# Mutating a minibinder against SigD

The target was the RNA polymerase sigma factor SigD from Nocardiaceae.

Target sequence: MTKLQRPDALDGLEVAARHGGAASKARLYCAVRPLAVRRARVELEPHAAELVADAVCRSVVNSVPGRAASDGSLVRLVHSTTRRLIDRTDSKSRIGLPAEIEALPERLREVLIMRLIVGLDVDDTAVVLGRTHAQVLVEQHRALATLSAVAAAAAS

Starting binder sequence: MKYRFLVIARDKDDESGMNYSYAVVNKESDKPADDPEVMDFVRERAEELAEKHGLDGITIIQLPGYQ

Computed backbone of the complex, before any changes:
């Protein structure tokens, strides 16, 4: 059974942070940070990833008062902000993923990253990647089947 | 160090690829990732997953750490 992340938890924290004080903003910061650091660790060495994660959290928390309901899910903003700050990071801080994951077709690798490395649920993954719910499920399945087949062949 | 692994339990004989289960396993340790403290923990979790689902194949892939 795939673990679910509840998008309503992040959305509720956004609402609270918009209307609340430092404690509400700190709770949002703490909910965003794991998503940002996990994504940053895909491409950056640990120290650089921690710096990006903190910068993402500050940027996202500071943006909340200016967001409209039509601006979409906060998880999309977290993802796009994380990508932007990773892109600004010194190339010397960059690392690679395991060869098996790097070898996946890009669409499958992106789903694997969001679902299993970042830990987004299917609906949030679909939102972030611009896919349908069904596409995310199929692409995740294909990614996992590919990884299993490669390792099973090596073991036999 | 906060290590993270993708564990896939699979039916070795199912070429369809549909009969699998997976989990992400976390392990905090000050040892290297290839140390028995880390790898035995992860392997034990993988064996539990396979046994729980009646599966006989295991794949373990290290992911970027969770912190």
């Amino acid at each position: 059974m795939t673990k679910l992340q509840r998008p309503d938890a992040l959305d509720g924290l956004e609402v609270a942070a918009r209307h609340g004080g430092a404690a509400s903003k700190a709770r949002l910061y703490c909910a965003v940070r794991p998503l940002a650091v996990r994504r940053a660790r895909v491409e950056l060495e640990p120290h650089a990833a921690e710096l990006v994660a903190d910068a993402v959290c500050r940027s996202v928390v500071n943006s909340v008062p200016g967001r409209a309901a039509s601006d979409g899910s906060l998880v999309r903003l977290v993802h796009s902000t994380t990508r932007r700050l990773i892109d600004r990071t010194d190339s010397k801080s960059r690392i690679g993923l395991p060869a098996e994951i790097e070898a996946l077709p890009e669409r499958l690798r992106e789903v694997l990253i969001m679902r299993l490395i970042v830990g987004l649920d299917v609906d949030d993954t679909a939102v972030v990647l611009g896919r349908t719910h069904a596409q995310v499920l199929v692409e995740q399945h294909r990614a996992l089947a590919t990884l299993s087949a490669v390792a099973a062949a090596a073991a036999s | 160090m906060k290590y993270r692994f993708l564990v896939i339990a699979r039916d070795k004989d199912d070429e369809s690829g549909m009969n699998y289960s997976y989990a992400v396993v976390n392990k905090e340790s000050d040892k290297p990732a290839d140390d028995p403290e880390v790898m035995d923990f992860v392997r034990e979790r993988a064996e539990e997953l396979a046994e729980k689902h009646g599966l006989d194949g295991i794949t373990i892939i290290q992911l970027p750490g969770y912190q």

All structures and outcomes described here were computed, and none was confirmed by experiment.

## Round 1: R to E at position 4, L to M at 6, I to W at 8

This triple mutant was predicted to bind far less tightly than its parent, the starting design. In the parent's first strand, R4 hydrogen-bonded to the backbone of target I117, L6 lay against target L116 and L144, and I8 against target L144 and S148. The mutant could not be placed reliably, so charge reversal and added bulk remained possible but unseparated causes.

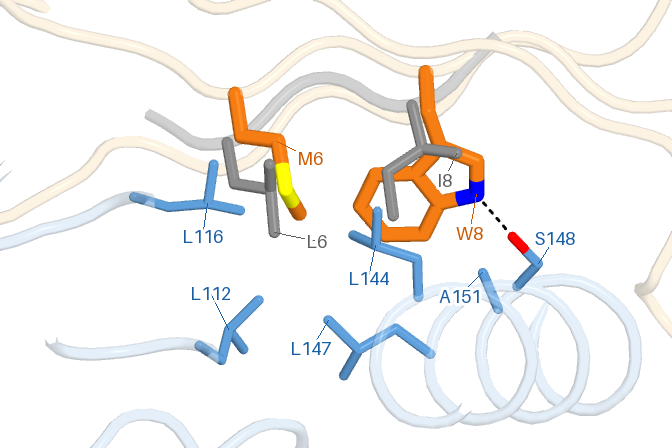
L to M at position 6 and I to W at 8, with old side chains gray, new ones orange, and target residues including L116, L144 and S148 blue. Only one of the repeated predictions is pictured each time, with dashes for its possible hydrogen bonds; some don't hold up in repeat predictions, and the text doesn't count them.

## Round 2: R to V at position 10, Y to M at 20, T to N at 59

Predicted binding deteriorated, and the parent was kept. Binder V10 only grazed target S148, where arginine had rested. Binder M20 reached target A145 but lacked tyrosine's hydrogen bond to target H141. New hydrogen bonds from binder N59 to target S148 and the A152 backbone apparently did not offset the combined cost.

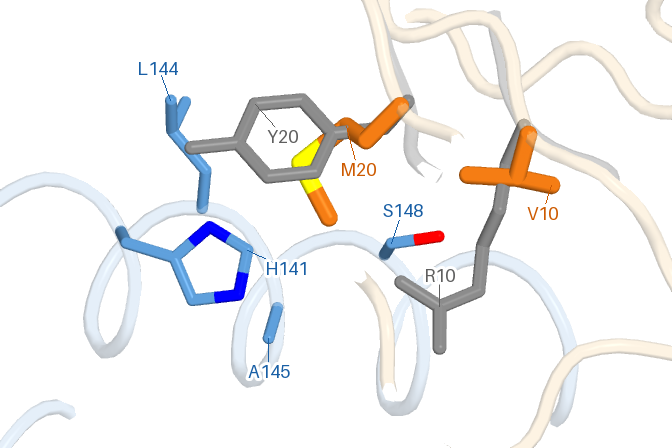
Y to M at position 20 and R to V at 10, beside target H141, L144, A145 and S148.

## Round 3: Y to R at position 22, P to A at 64, Y to A at 66

With these mutations in place, the target was predicted to be engaged about as well as by the parent, but in a different pose. Binder residue 22 left target L116, Q140 and L144 to hydrogen-bond with the target backbone at V42 and G96. Binder residue 64 moved from target R41, L97 and I117 to V150 and A151. The tie therefore said little about tolerance in the original pose, and the mutations were dropped.

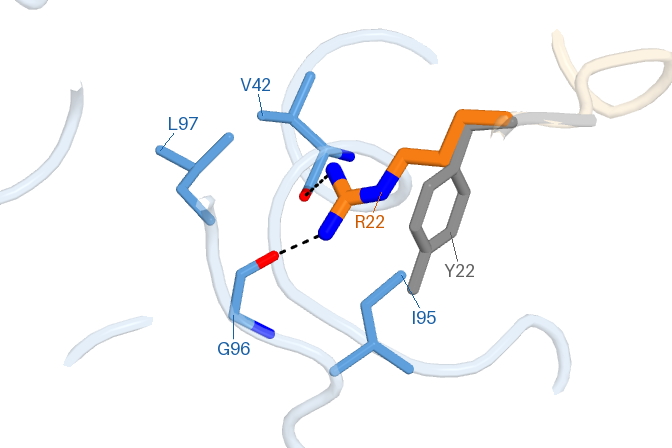
Y to R at position 22, with the old binder laid onto the new pose near target V42, I95, G96 and L97.

## Round 4: I to Y at position 8

Given Y8, the binder was expected to bind worse, so isoleucine stayed. Tyrosine kept the contact with target L144 but lost the one with S148. A compact aliphatic side chain probably fitted this face of the target helix better than a long aromatic one.

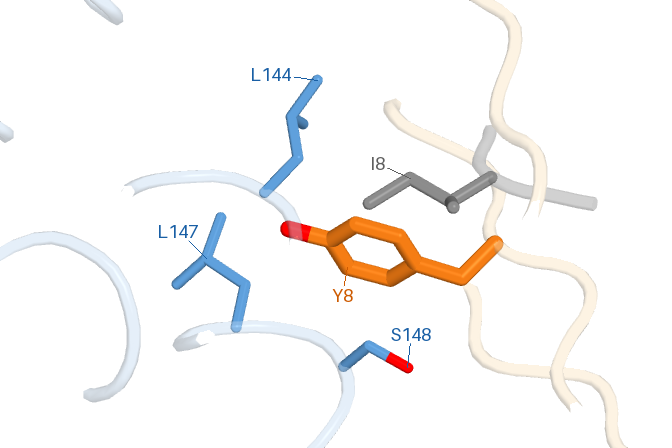
I to Y at position 8, against target L144, L147 and S148.

## Round 5: I to P at position 8, P to S at 64

The double mutant looked like a large step backward in the prediction and was discarded. No reliable pose emerged. Proline lacks the backbone hydrogen used in strand pairing and may have disturbed the binder's sheet, while serine removed the ring that had rested on target R41, L97 and I117.

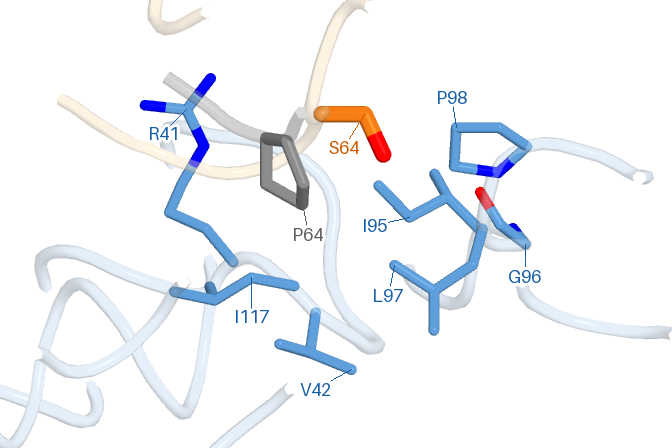
P to S at position 64, with the variant laid onto the parent's pose near target R41, L97 and I117.

## Round 6: I to V at position 61, Q to I at 62

The modelled complex held together far less tightly than the parent's, and neither mutation was kept. Binder I61 had contacted target P98, E100 and L147, whereas the shorter valine met E100 and I101. Binder I62 settled on target P98, and binder P64 left target R41. Shortening residue 61 may have shifted this edge of the interface, although that mutation was not tested alone.

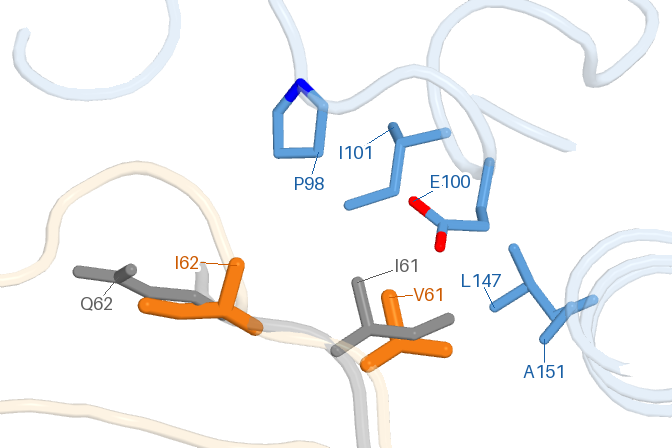
I to V at position 61 and Q to I at 62, near target P98, E100, I101 and L147.

## Round 7: R to L at position 4, Y to T at 22, Q to W at 62

Computed binding weakened, leaving the parent in place. Binder L4 lost arginine's hydrogen bond to the target I117 backbone. Binder T22 lost tyrosine's hydrogen bond to target Q140 and most of its contact with L116 and L144, while binder W62 only brushed target P98. The shorter side chains at 4 and 22 probably lacked the necessary reach.

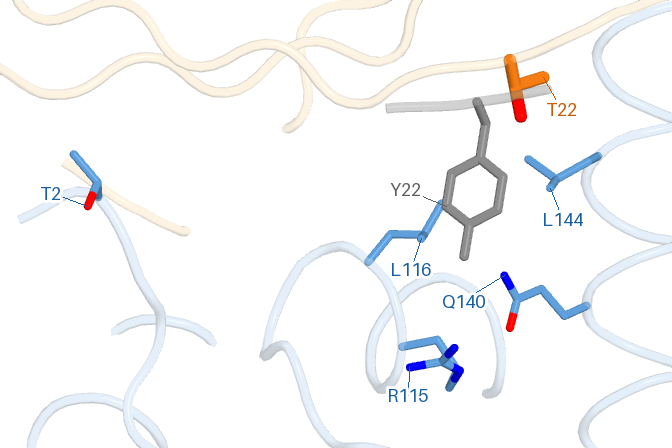
Y to T at position 22, near target L116, Q140 and L144.

## Round 8: Y to L at position 20

With L20 in place, the binder was predicted to engage the target better, and it became the parent. Leucine gave up the side-chain hydrogen bond to target H141, kept contact with H141 and L144, and added A145. Binder M18 drew away from target H141, which instead hydrogen-bonded to the backbone of binder G17. A close nonpolar fit seemed more valuable than the hydroxyl. Methionine had reached the same residues in round 2, but accompanying mutations obscured its effect.

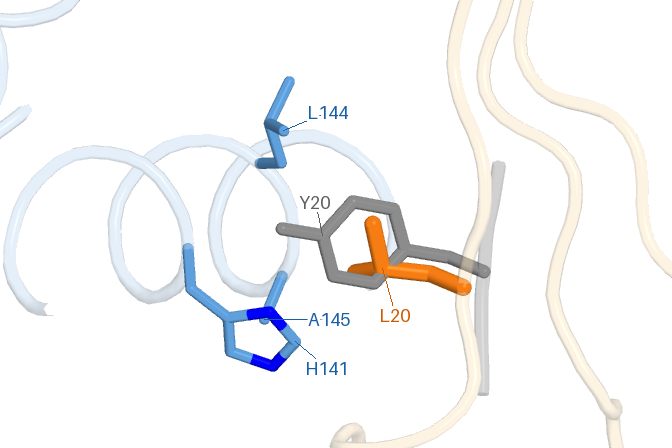
Y to L at position 20, against target H141, L144 and A145.

## Round 9: M to F at position 18

Given F18, the binder was expected to bind much as before, so methionine stayed. Both side chains only skimmed target H141 from a binder loop, which suggested that the ring found no useful new surface.

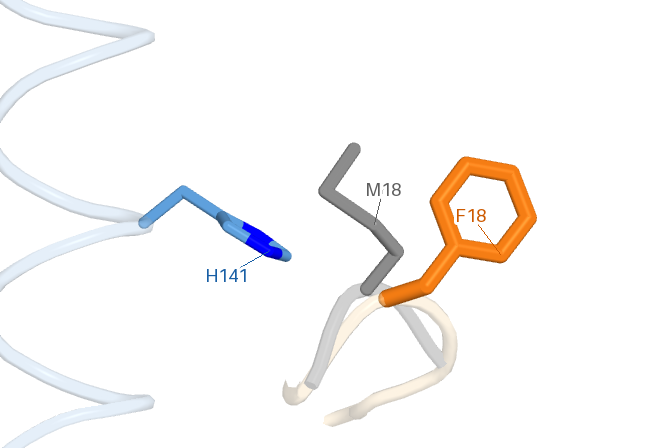
M to F at position 18, beside target H141.

## Round 10: G to W at position 65

The W65 mutant looked like a wash in the prediction and was not adopted. Glycine and tryptophan both hydrogen-bonded to target R41 through the binder's backbone, an interaction that needs no particular side chain.

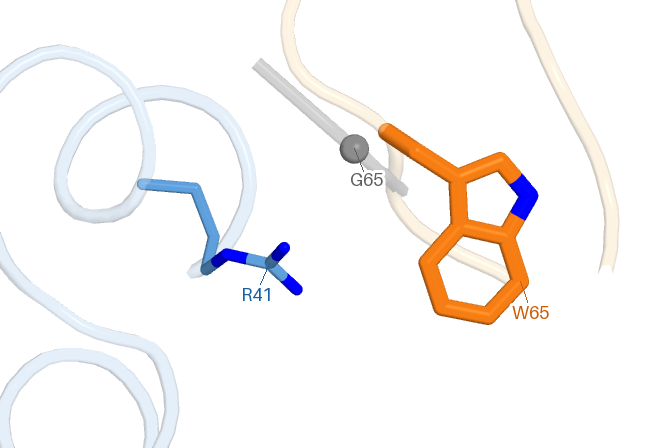
G to W at position 65, beside target R41.

## Round 11: T to F at position 59, Q to D at 67

This variant was predicted to bind more tightly than the parent and replaced it. In the binder's third strand, F59 kept threonine's contacts with target S148 and A151 and extended to L147. Binder R10 also gained a hydrogen bond to the target A145 backbone. Small helix residues such as serine and alanine leave room for a ring, so F59 was the likelier contributor. Binder D67 made no lasting contact, though its effect was not isolated.

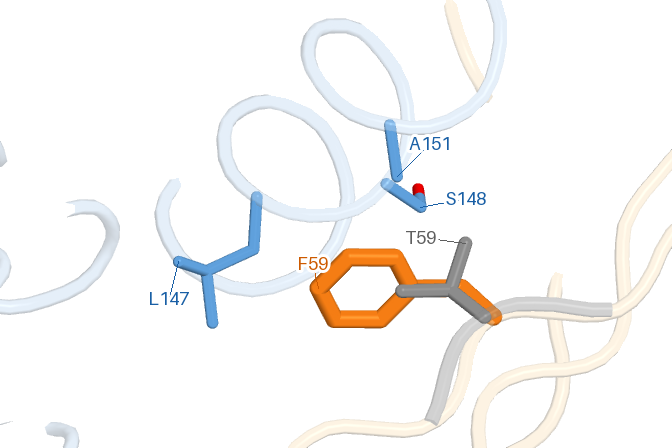
T to F at position 59, against target L147, S148 and A151.

## Round 12: M to P at position 39

Predicted binding deteriorated with P39, and the mutation was dropped. This position lay in the binder's helix, where neither residue made steady contact with the target. Proline may have distorted that helix and affected the interface indirectly, since binder F59 slid from target L147 to A152.

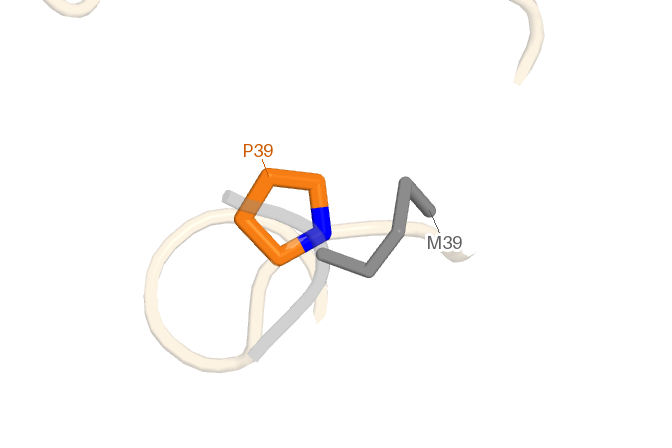
M to P at position 39, with no target residue near enough to be drawn.

## Round 13: I to W at position 61

With W61 in place, the modelled binder engaged the target about as well as the parent, which was retained. Tryptophan kept target P98 but exchanged E100 and I101 for L147 and A151, while binder F59 moved from target L147 to A152. The gains and losses apparently balanced.

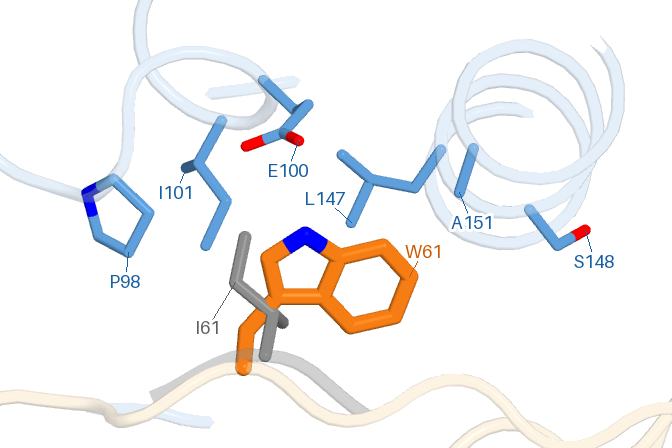
I to W at position 61, among target P98, E100, I101, L147 and A151.

## Round 14: L to Y at position 20, N to D at 26, F to T at 59

Given these mutations, the binder was expected to bind worse, and the parent stood. Binder Y20 restored hydrogen bonding to target H141, but binder T59 reached only target A151, where phenylalanine had also covered L147 and S148. Binder residue 26 had no steady target contact in either form. Undoing the two hydrophobic substitutions was the probable cause.

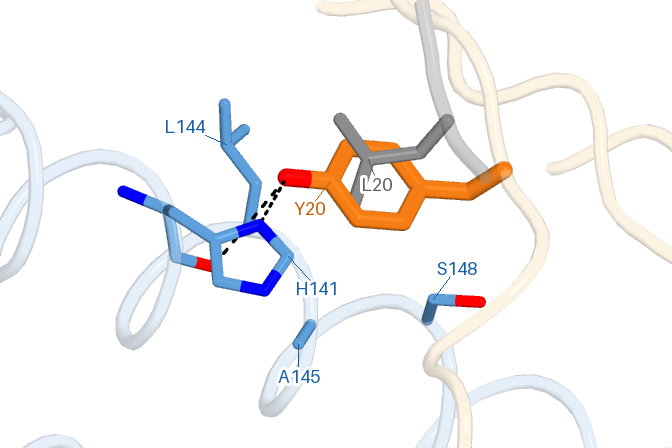
L to Y at position 20, against target H141, L144, A145 and S148.

## Round 15: D to N at position 56, G to E at 57, I to W at 61

The triple mutant looked like an improvement in the prediction and became the parent. Binder W61 again lay on target P98, L147 and A151. Binder I8 regained target L147, and binder M18 returned to target H141, although binder R10 and G17 lost hydrogen bonds. Because W61 alone had been neutral, the gain seemed to require one or both of the other mutations. Their contacts did not explain why: N56 had no steady partner, and E57 only grazed target A152.

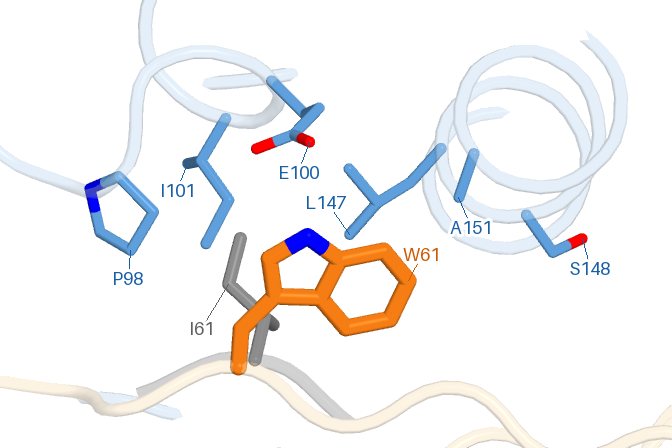
I to W at position 61, near target P98, L147 and A151.

## Round 16: M to F at position 18, P to I at 64

This variant was predicted to bind less tightly than the parent and was set aside. Binder F18 preserved methionine's contacts with target H141. Binder I64 kept target R41 but traded L97 for R38 and I117, while binder R4 stopped resting on target I117. Since F18 had been neutral in an earlier parent, losing proline's restraint on the loop was the more plausible cause.

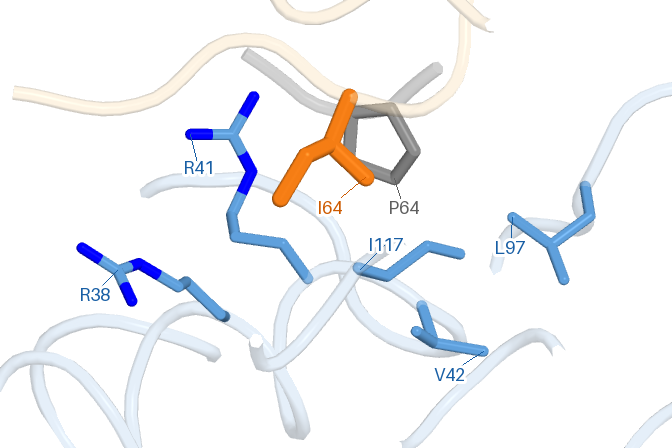
P to I at position 64, near target R38, R41, L97 and I117.

## Round 17: F to N at position 59

Computed binding declined with N59, so phenylalanine stayed. The ring had covered target S148, A151 and A152, whereas asparagine met only A151. This single mutation supported the inference that a broad nonpolar side chain suited this stretch of helix better than a small polar one.

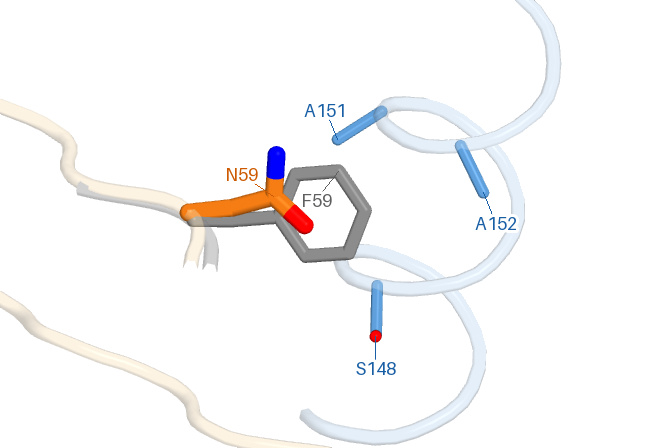
F to N at position 59, against target S148, A151 and A152.

## Round 18: L to Y at position 20, N to D at 56, F to T at 59

With these three starting residues restored, the target was predicted to be engaged worse, and the parent was kept. Binder T59 again met only target A151, and binder L6 and I8 lost target L116 and L144, respectively. Binder Y20 and R10 gained hydrogen bonds, but as in round 14, polar gains did not appear to repay lost hydrophobic contact.

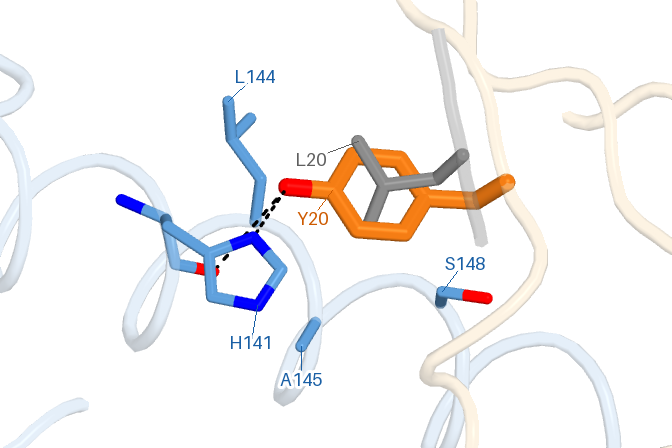
L to Y at position 20, beside target H141, L144, A145 and S148.

## Round 19: R to F at position 10

Given F10, the binder was expected to bind far worse, and arginine stayed. The ring lay on target S148 and A152, which arginine had only brushed. Elsewhere, binder R4 stopped resting on target I117, binder I8 lost target S148, and binder M18 lost its backbone hydrogen bond to target H141. The ring may have displaced the sheet, but other contacts were gained, and the size of the loss remained unexplained.

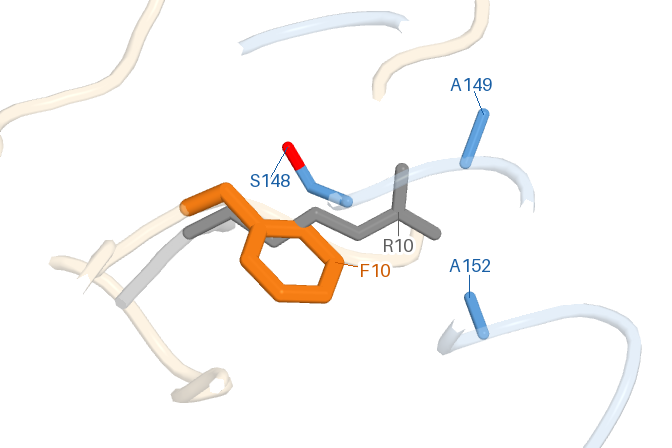
R to F at position 10, near target S148, A149 and A152.

## The final design

The best design came from round 15 and was predicted to bind far better than the start. It carried Y to L at position 20, D to N at 56, G to E at 57, T to F at 59, I to W at 61 and Q to D at 67.

Final binder sequence: MKYRFLVIARDKDDESGMNLSYAVVNKESDKPADDPEVMDFVRERAEELAEKHGLNEIFIWQLPGYD

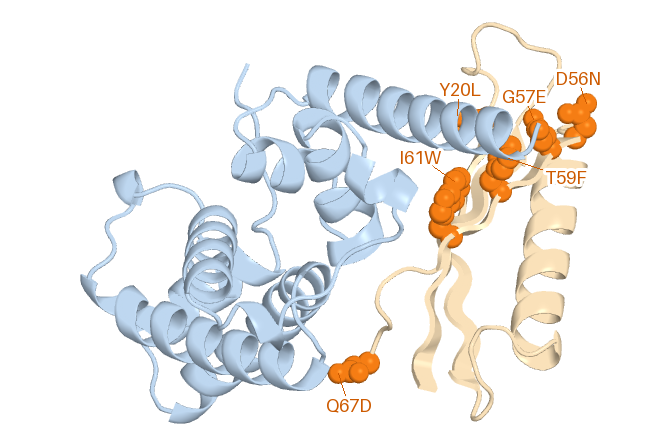
The final complex, with the target pale blue, the binder pale orange and the side chains that differ from the start as orange spheres.

## What SigD wanted from a binder

The predictions favored a largely hydrophobic sheet laid against the target helix from Q140 to A152 and the adjacent L116 and I117. Single mutations supported compact aliphatic residues at binder positions 8 and 20, around target L144, and an aromatic ring at binder position 59, over target S148 and A151. Binder position 61 accepted isoleucine or tryptophan, with tryptophan part of a gain only alongside N56 and E57.

Binder R4, L6, Y22 and P64 also carried the modelled interface, although they were mutated only in combinations. They supplied a long hydrogen-bond donor for the target I117 backbone, nonpolar cover for target L116 and L144, a hydroxyl for target Q140, and a rigid loop against target R41 and L97.

The predictions argued against aromatic residues at binder positions 8 and 10, small polar residues at 59, and proline within the binder's helix or, less certainly, its first strand. They also disfavored designs that gained hydrogen bonds while giving up hydrophobic fit along the target helix.